# Side-chain preferences of a nanobody against an Acetobacter DsrE family protein

The target was a DsrE family protein from Acetobacter: MSHPETEKADTNRGLAFFLCDNDFNRLHSAFMLAASALAMNRKVILFATGLGTKTLCREDRFDAAWQAAEAGLTAQGIATMATLREMIVAMHADLLVCETGLRRTGLKAEDMIEGVKIVGIPTFLDLSHDYKVITF

The starting nanobody, numbered sequentially along its chain, was: EVQLVESGGGLVQAGGSLRLSCVASGIILENNAIAWYRQPPGNERDWVATIYNAFLFYADSVKGRFTVSRDNAKNTLYLQMNSLEPEDTATYYCWDFKNRIWGQGTLVTVSS

Co-folded model of the target and the binder:
Amino acid sequence: MSHPETEKADTNRGLAFFLCDNDFNRLHSAFMLAASALAMNRKVILFATGLGTKTLCREDRFDAAWQAAEAGLTAQGIATMATLREMIVAMHADLLVCETGLRRTGLKAEDMIEGVKIVGIPTFLDLSHDYKVITF
Amino acid sequence: EVQLVESGGGLVQAGGSLRLSCVASGIILENNAIAWYRQPPGNERDWVATIYNAFLFYADSVKGRFTVSRDNAKNTLYLQMNSLEPEDTATYYCWDFKNRIWGQGTLVTVSS
Repeated sequence: MSHPETEKADTNRGLAFFLCDNDFNRLHSAFMLAASALAMNRKVILFATGLGTKTLCREDRFDAAWQAAEAGLTAQGIATMATLREMIVAMHADLLVCETGLRRTGLKAEDMIEGVKIVGIPTFLDLSHDYKVITF
Repeated sequence: EVQLVESGGGLVQAGGSLRLSCVASGIILENNAIAWYRQPPGNERDWVATIYNAFLFYADSVKGRFTVSRDNAKNTLYLQMNSLEPEDTATYYCWDFKNRIWGQGTLVTVSS
């Protein structure tokens, strides 16, 4: 869609994260970038699909490997995934999960953290049309 | 009612230092994401720094010169500005992400 007239200043494009992977290290990097963007007053969409659907699950759905990775981050003085997820929620990121991703992974809406909306890829494309899209 | 009031601005020579305060009322700043922004004369508002919990984020232009801190007992956010340059001249605002509230601003003028 074009910008036919008055716009919010285009000095601060939003970032839309297309999250396809369930790898802890890749997800941690994505959330560091998302939290940093939000802290810099940029709009952020997180759209989790496929195996990435698990990234927006409630914390009690994560396994011992996740817990070990978190402990490692704490020991190094690096923000944990729990902390980054709190920041992203507190700073009002748009949290989206793919309808088909839930079906394919066997996850339900009740498994998602508060504020997550269930949408399809066409809705993601509509919402992110003026965003810079980044895939993880 | 939620309110943010900045203070501590003024005229300072290049190379000098200044500390700004942002006093919050109607909210508790602890564990909130709060930011400093600045608006140079005739320009748009630029992000300066953000604090959330123990995490600090700084714009590249101020890293090493500016430090954000918070006094939870006084519900006050600080911006310590060192090695000031004329391009730091701006009205400085604090911003509360949770309530989406700006303060009124405090003017900093850095003379050469």

All structures and effects described here were computed, and none was confirmed by experiment.

## The CDR loops around target M87 and H92

The first mutant carried Y52->K in the binder's CDR2, where the tyrosine had rested against target M87. Its predicted effect on binding was unfavorable relative to the starting design. No reliable binding arrangement emerged, so the lysine's contacts were unknown, although a charged group may have been a poor neighbor for the nonpolar methionine.

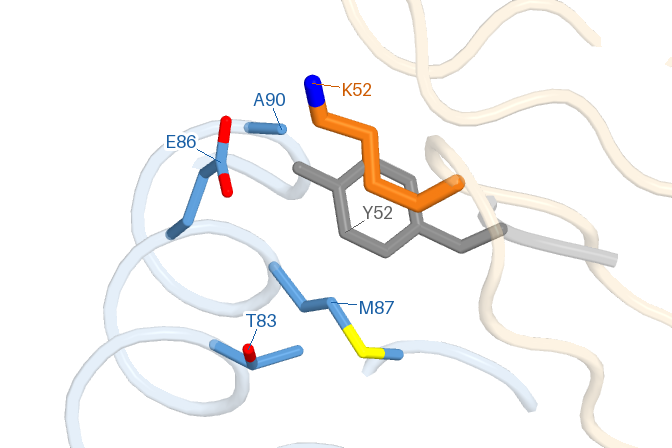
Y52->K near T83, E86, M87 and A90, with the old side chain gray, the new one orange and target residues blue. The close-ups each come from a single predicted structure, whose polar contacts are dashed; some don't hold up in repeat predictions, and the text doesn't count them.

In CDR3, K98->Y replaced a lysine whose backbone formed a hydrogen bond with target H92. Compared with the starting design, it produced looser predicted binding. The mutant could not be placed with confidence. Since tyrosine offers the same backbone groups, the original contact did not explain the loss.

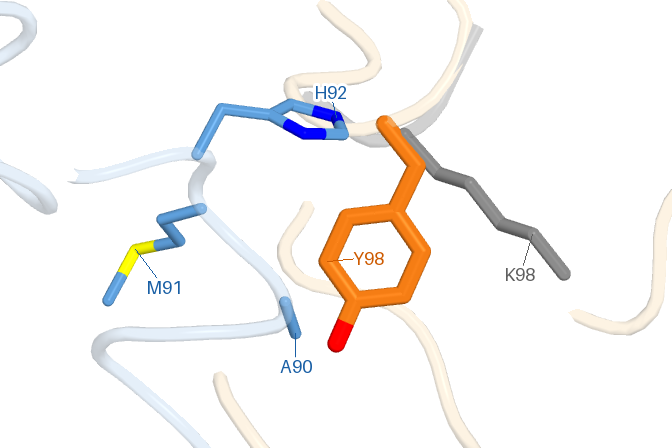
K98->Y, overlaid on the earlier design's pose, with target A90, M91 and H92.

The substitution Y52->H put a smaller ring in place of the tyrosine that touched target M87. This mutant was predicted to bind more weakly than the starting design. Its position on the target was uncertain, leaving no dependable contacts from which to infer a cause.

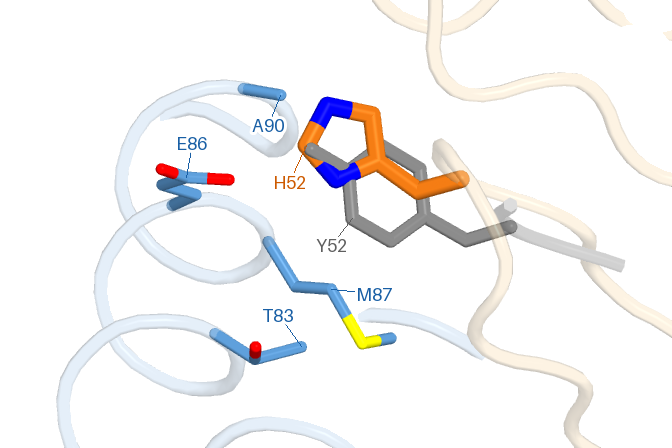
Y52->H beside target T83, E86, M87 and A90.

In CDR1, A33->M lengthened a small side chain that lay against target M91. Predicted binding went down, and the starting design was again retained. The modelled complex was unreliable, but one possibility was that methionine needed more room than this site allowed.

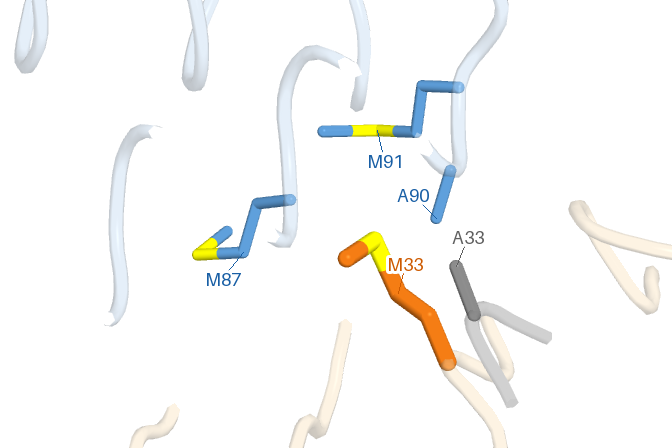
A33->M with target M87, A90 and M91.

The CDR2 substitution F57->L removed a ring that contacted the target's helical residues S36, A39 and M87. With leucine there, the binder's expected affinity rose, and this mutant became the best design so far. L57 kept only the contact with S36, while binder F55 gained contact with M87. The smaller side chain may have let the nearby ring settle against the methionine.

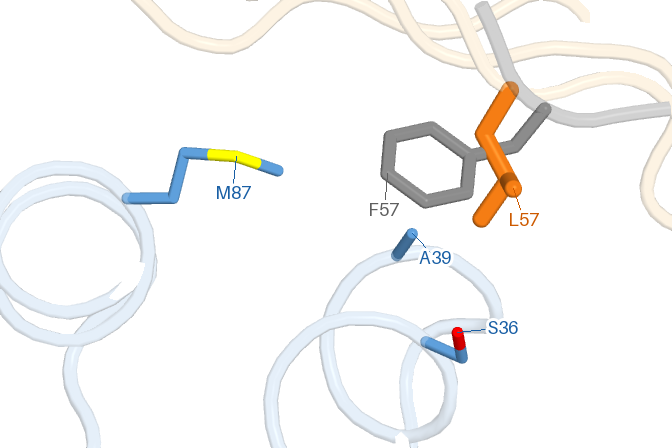
F57->L among target S36, A39 and M87.

On the L57 background, Y52->N replaced a tyrosine that now touched target E86, M87 and A90. The predicted effect on binding was roughly neutral, and the substitution was not carried forward. N52 still touched M87, and the binder shifted so that F55 reached target A35 and A39. That packing may have compensated for the contacts lost with the tyrosine.

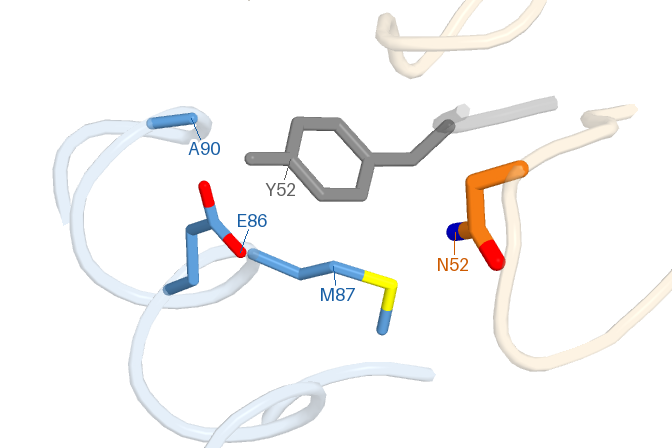
Y52->N next to target E86, M87 and A90.

## The side chains facing target A35 and A39

In CDR3, F97->Y added a hydroxyl to a ring that lay against target L38, A39 and M91, at a position whose backbone bonded to target H92. It produced much tighter predicted binding than the best design so far and was kept alongside L57. Y97 formed a hydrogen bond to the backbone of A39 and preserved the earlier contacts except L38. Elsewhere, binder N53 gained a hydrogen bond to target T83 and F55 reached A35, while binder A33 and W47 lost contact with M91 and A39, respectively. Tyrosine probably suited the site because its ring could cover nonpolar side chains while its hydroxyl satisfied a backbone group near the end of a helix.

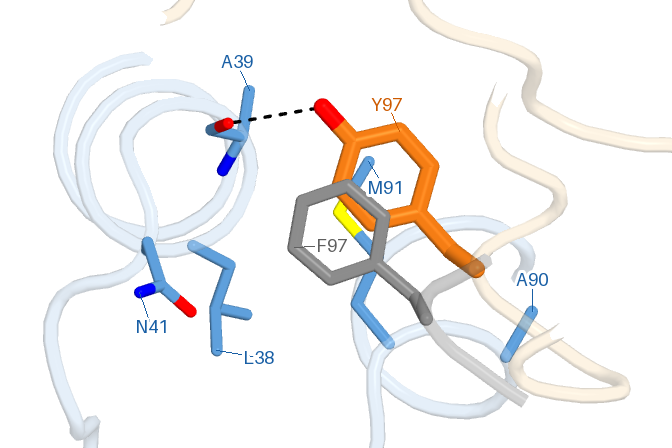
F97->Y with target L38, A39, N41, A90 and M91.

The substitution F55->Y made the same chemical change in CDR2, where the phenylalanine now sat among target M32, A35, L84 and M87. Against the best design so far, the mutant was predicted to bind more weakly. Y55 touched only target A79 and M87, and the bond between binder N53 and target T83 disappeared, although binder W47 regained A39. This nonpolar patch probably offered no partner to repay the cost of removing water from a hydroxyl.

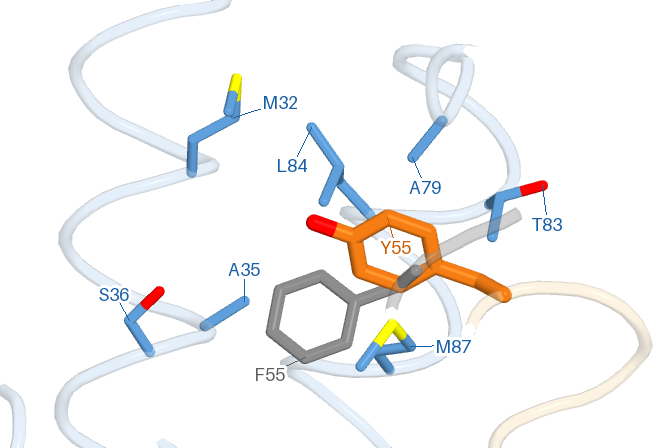
F55->Y amid target M32, A35, A79, L84 and M87.

With Y97->N, a short amide replaced the CDR3 ring that contacted target A39 and M91 and bonded to the A39 backbone. Predicted binding went down sharply. The binder shifted, and N97 retained only M91, losing the hydrogen bonds to both A39 and H92. The bonds from binder Y52 and N53 to target E86 and T83 also broke, and new contacts from binder A33, T50 and Y52 did not make up the difference. Asparagine was apparently too short to combine packing with a bond to A39.

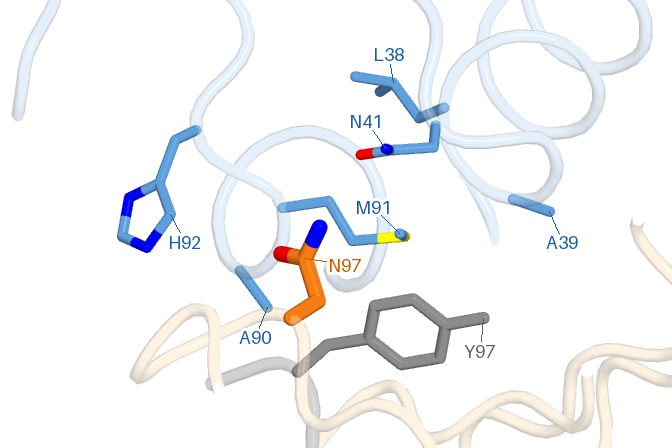
Y97->N near target L38, A39, N41, A90, M91 and H92.

## CDR2 along the target's helices

The substitution Y52->H was next made in the design carrying L57 and Y97, where the tyrosine lay along target T83, E86 and M87 and formed a hydrogen bond with E86. With histidine in its place, the binder's expected affinity fell steeply. H52 touched M87 alone. In this arrangement, the shorter side chain probably could not span the distance to the glutamate as the tyrosine had.

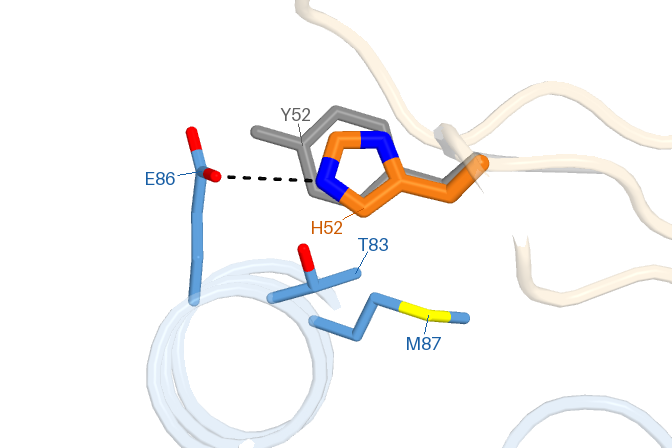
Y52->H alongside target T83, E86 and M87.

The F55->L mutant exchanged the ring contacting target M32, A35, L84 and M87 for a branched aliphatic group. Its predicted effect on binding was strongly unfavorable relative to the best design so far. No trustworthy placement was obtained, so the new contacts could not be assessed. The result suggested that hydrophobicity alone was insufficient at this position.

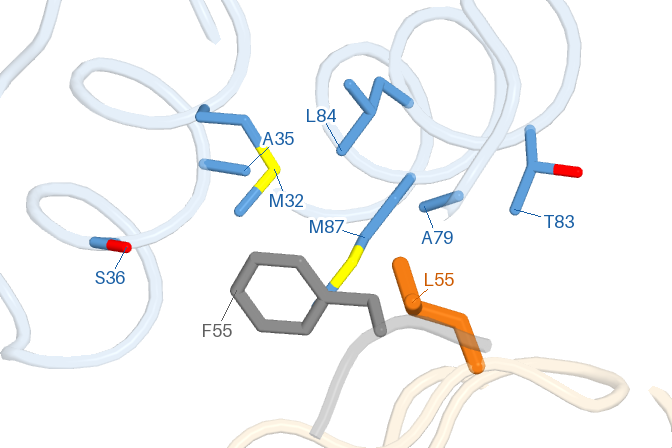
F55->L with target M32, A35, A79, L84 and M87.

The substitution N53->K introduced a positive charge at a CDR2 position that had formed a hydrogen bond with target T83. It produced tighter predicted binding than the best design so far and was carried forward with L57 and Y97. K53 lay against T83 and formed a salt bridge with target E86, probably because its long, flexible chain could pass the threonine and reach the carboxylate. Binder Y37, R45 and W95 also gained contacts with target P4, M1 and H3, respectively, so the salt bridge may not have accounted for the whole gain.

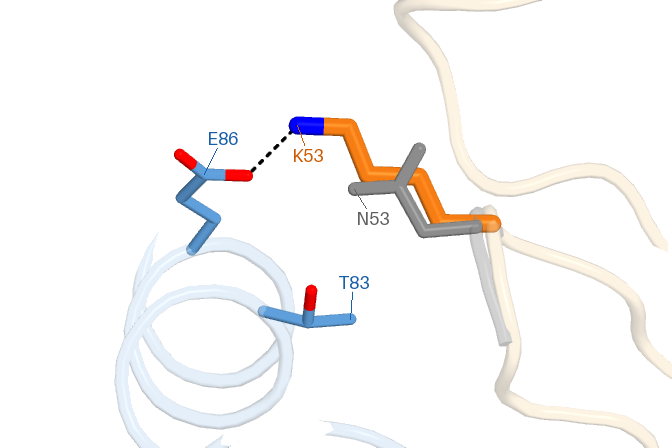
N53->K beside target T83 and E86.

In the design carrying K53, F55->I replaced a ring that touched target M32, A35, A79, L84 and M87. The mutant was predicted to bind more weakly than that design. I55 kept A79, L84 and M87 and added T83, but lost M32 and A35. The binder shifted, gaining some contacts elsewhere while its Y37 and R45 left the target's N-terminus. Isoleucine seemed able to cover one side of the patch without reaching the other helix.

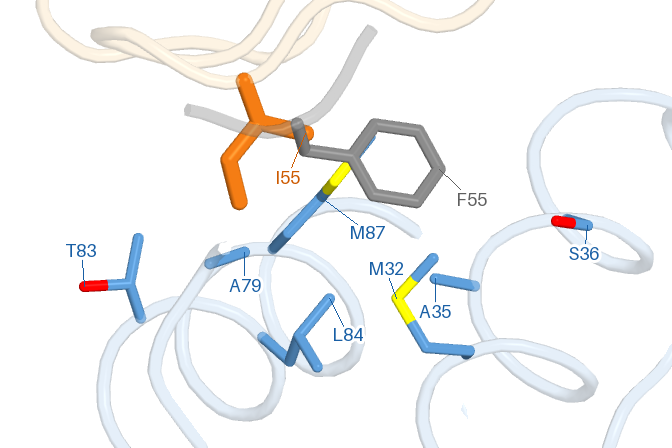
F55->I among target M32, A35, A79, T83, L84 and M87.

The substitution F55->W enlarged the same ring, which bridged from target M32 and A35 to A79, L84 and M87. Computed binding dropped far below that of the best design so far. In a shifted complex, W55 contacted target I78, A79, T83 and M87, having lost M32, A35 and L84. Binder Y37 and R45 again lost their N-terminal contacts. The indole was probably too bulky for the space phenylalanine had occupied.

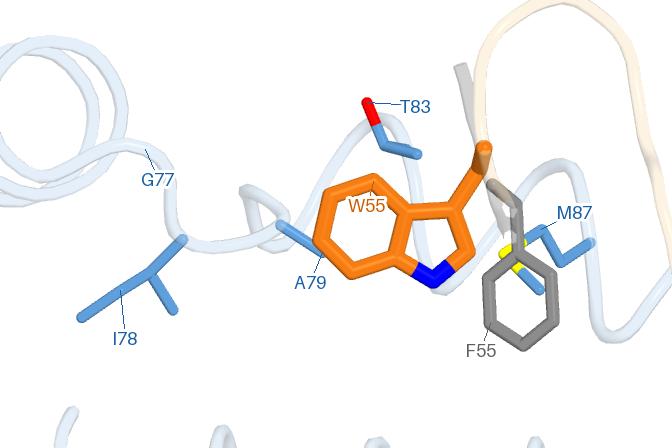
F55->W, with the old binder overlaid on the new pose, near target G77, I78, A79, T83 and M87.

With F55->A, the side chain spanning target M32, A35, A79, L84 and M87 was cut back to a methyl group. The binder's expected affinity fell, and phenylalanine was retained. A55 only grazed target T83 and M87, so lost nonpolar packing was the likely cause. Binder Y37 formed new hydrogen bonds to target N41 and the A39 backbone, but the contacts did not clearly explain why alanine cost less than leucine had.

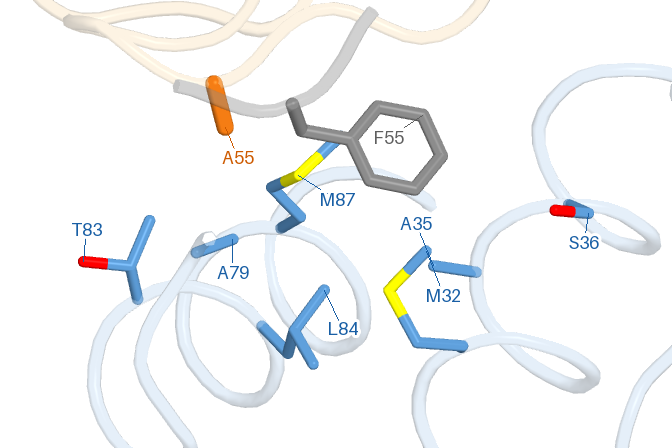
F55->A with target M32, A35, A79, T83, L84 and M87.

## The interface as a whole

The best design overall combined F57->L, F97->Y and N53->K, and was predicted to bind far more tightly than the starting nanobody, with a confidently modelled interface.

Its sequence was: EVQLVESGGGLVQAGGSLRLSCVASGIILENNAIAWYRQPPGNERDWVATIYKAFLLYADSVKGRFTVSRDNAKNTLYLQMNSLEPEDTATYYCWDYKNRIWGQGTLVTVSS

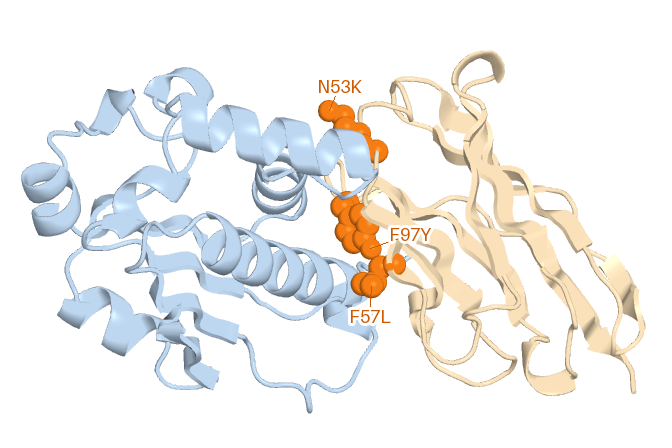
The final complex, with the target pale blue, the binder pale orange and side chains differing from the start as orange spheres.

The predictions favored an interface carried by binder positions 52, 53, 55 and 97. Position 55 was best served by phenylalanine, whose flat, nonpolar ring joined target M32 and A35 to L84 and M87. Position 97 favored tyrosine, which combined packing against target A39 and M91 with a hydrogen bond to the A39 backbone. Near target T83 and E86, the preferred side chains were long enough to reach the glutamate, with tyrosine at 52 supplying a hydrogen bond and lysine at 53 a complementary charge. Leucine was preferred to phenylalanine at 57. Framework and CDR3 contacts with the target's N-terminus accompanied this core, although their contribution was never isolated.

The predictions argued against methionine at binder position 33, tyrosine at 98, asparagine at 97, and lysine or histidine at 52, where asparagine was tolerated in an earlier design but brought no gain. At 55, they disfavored every alternative tried, whether it added a hydroxyl, enlarged the ring or replaced it with an aliphatic group.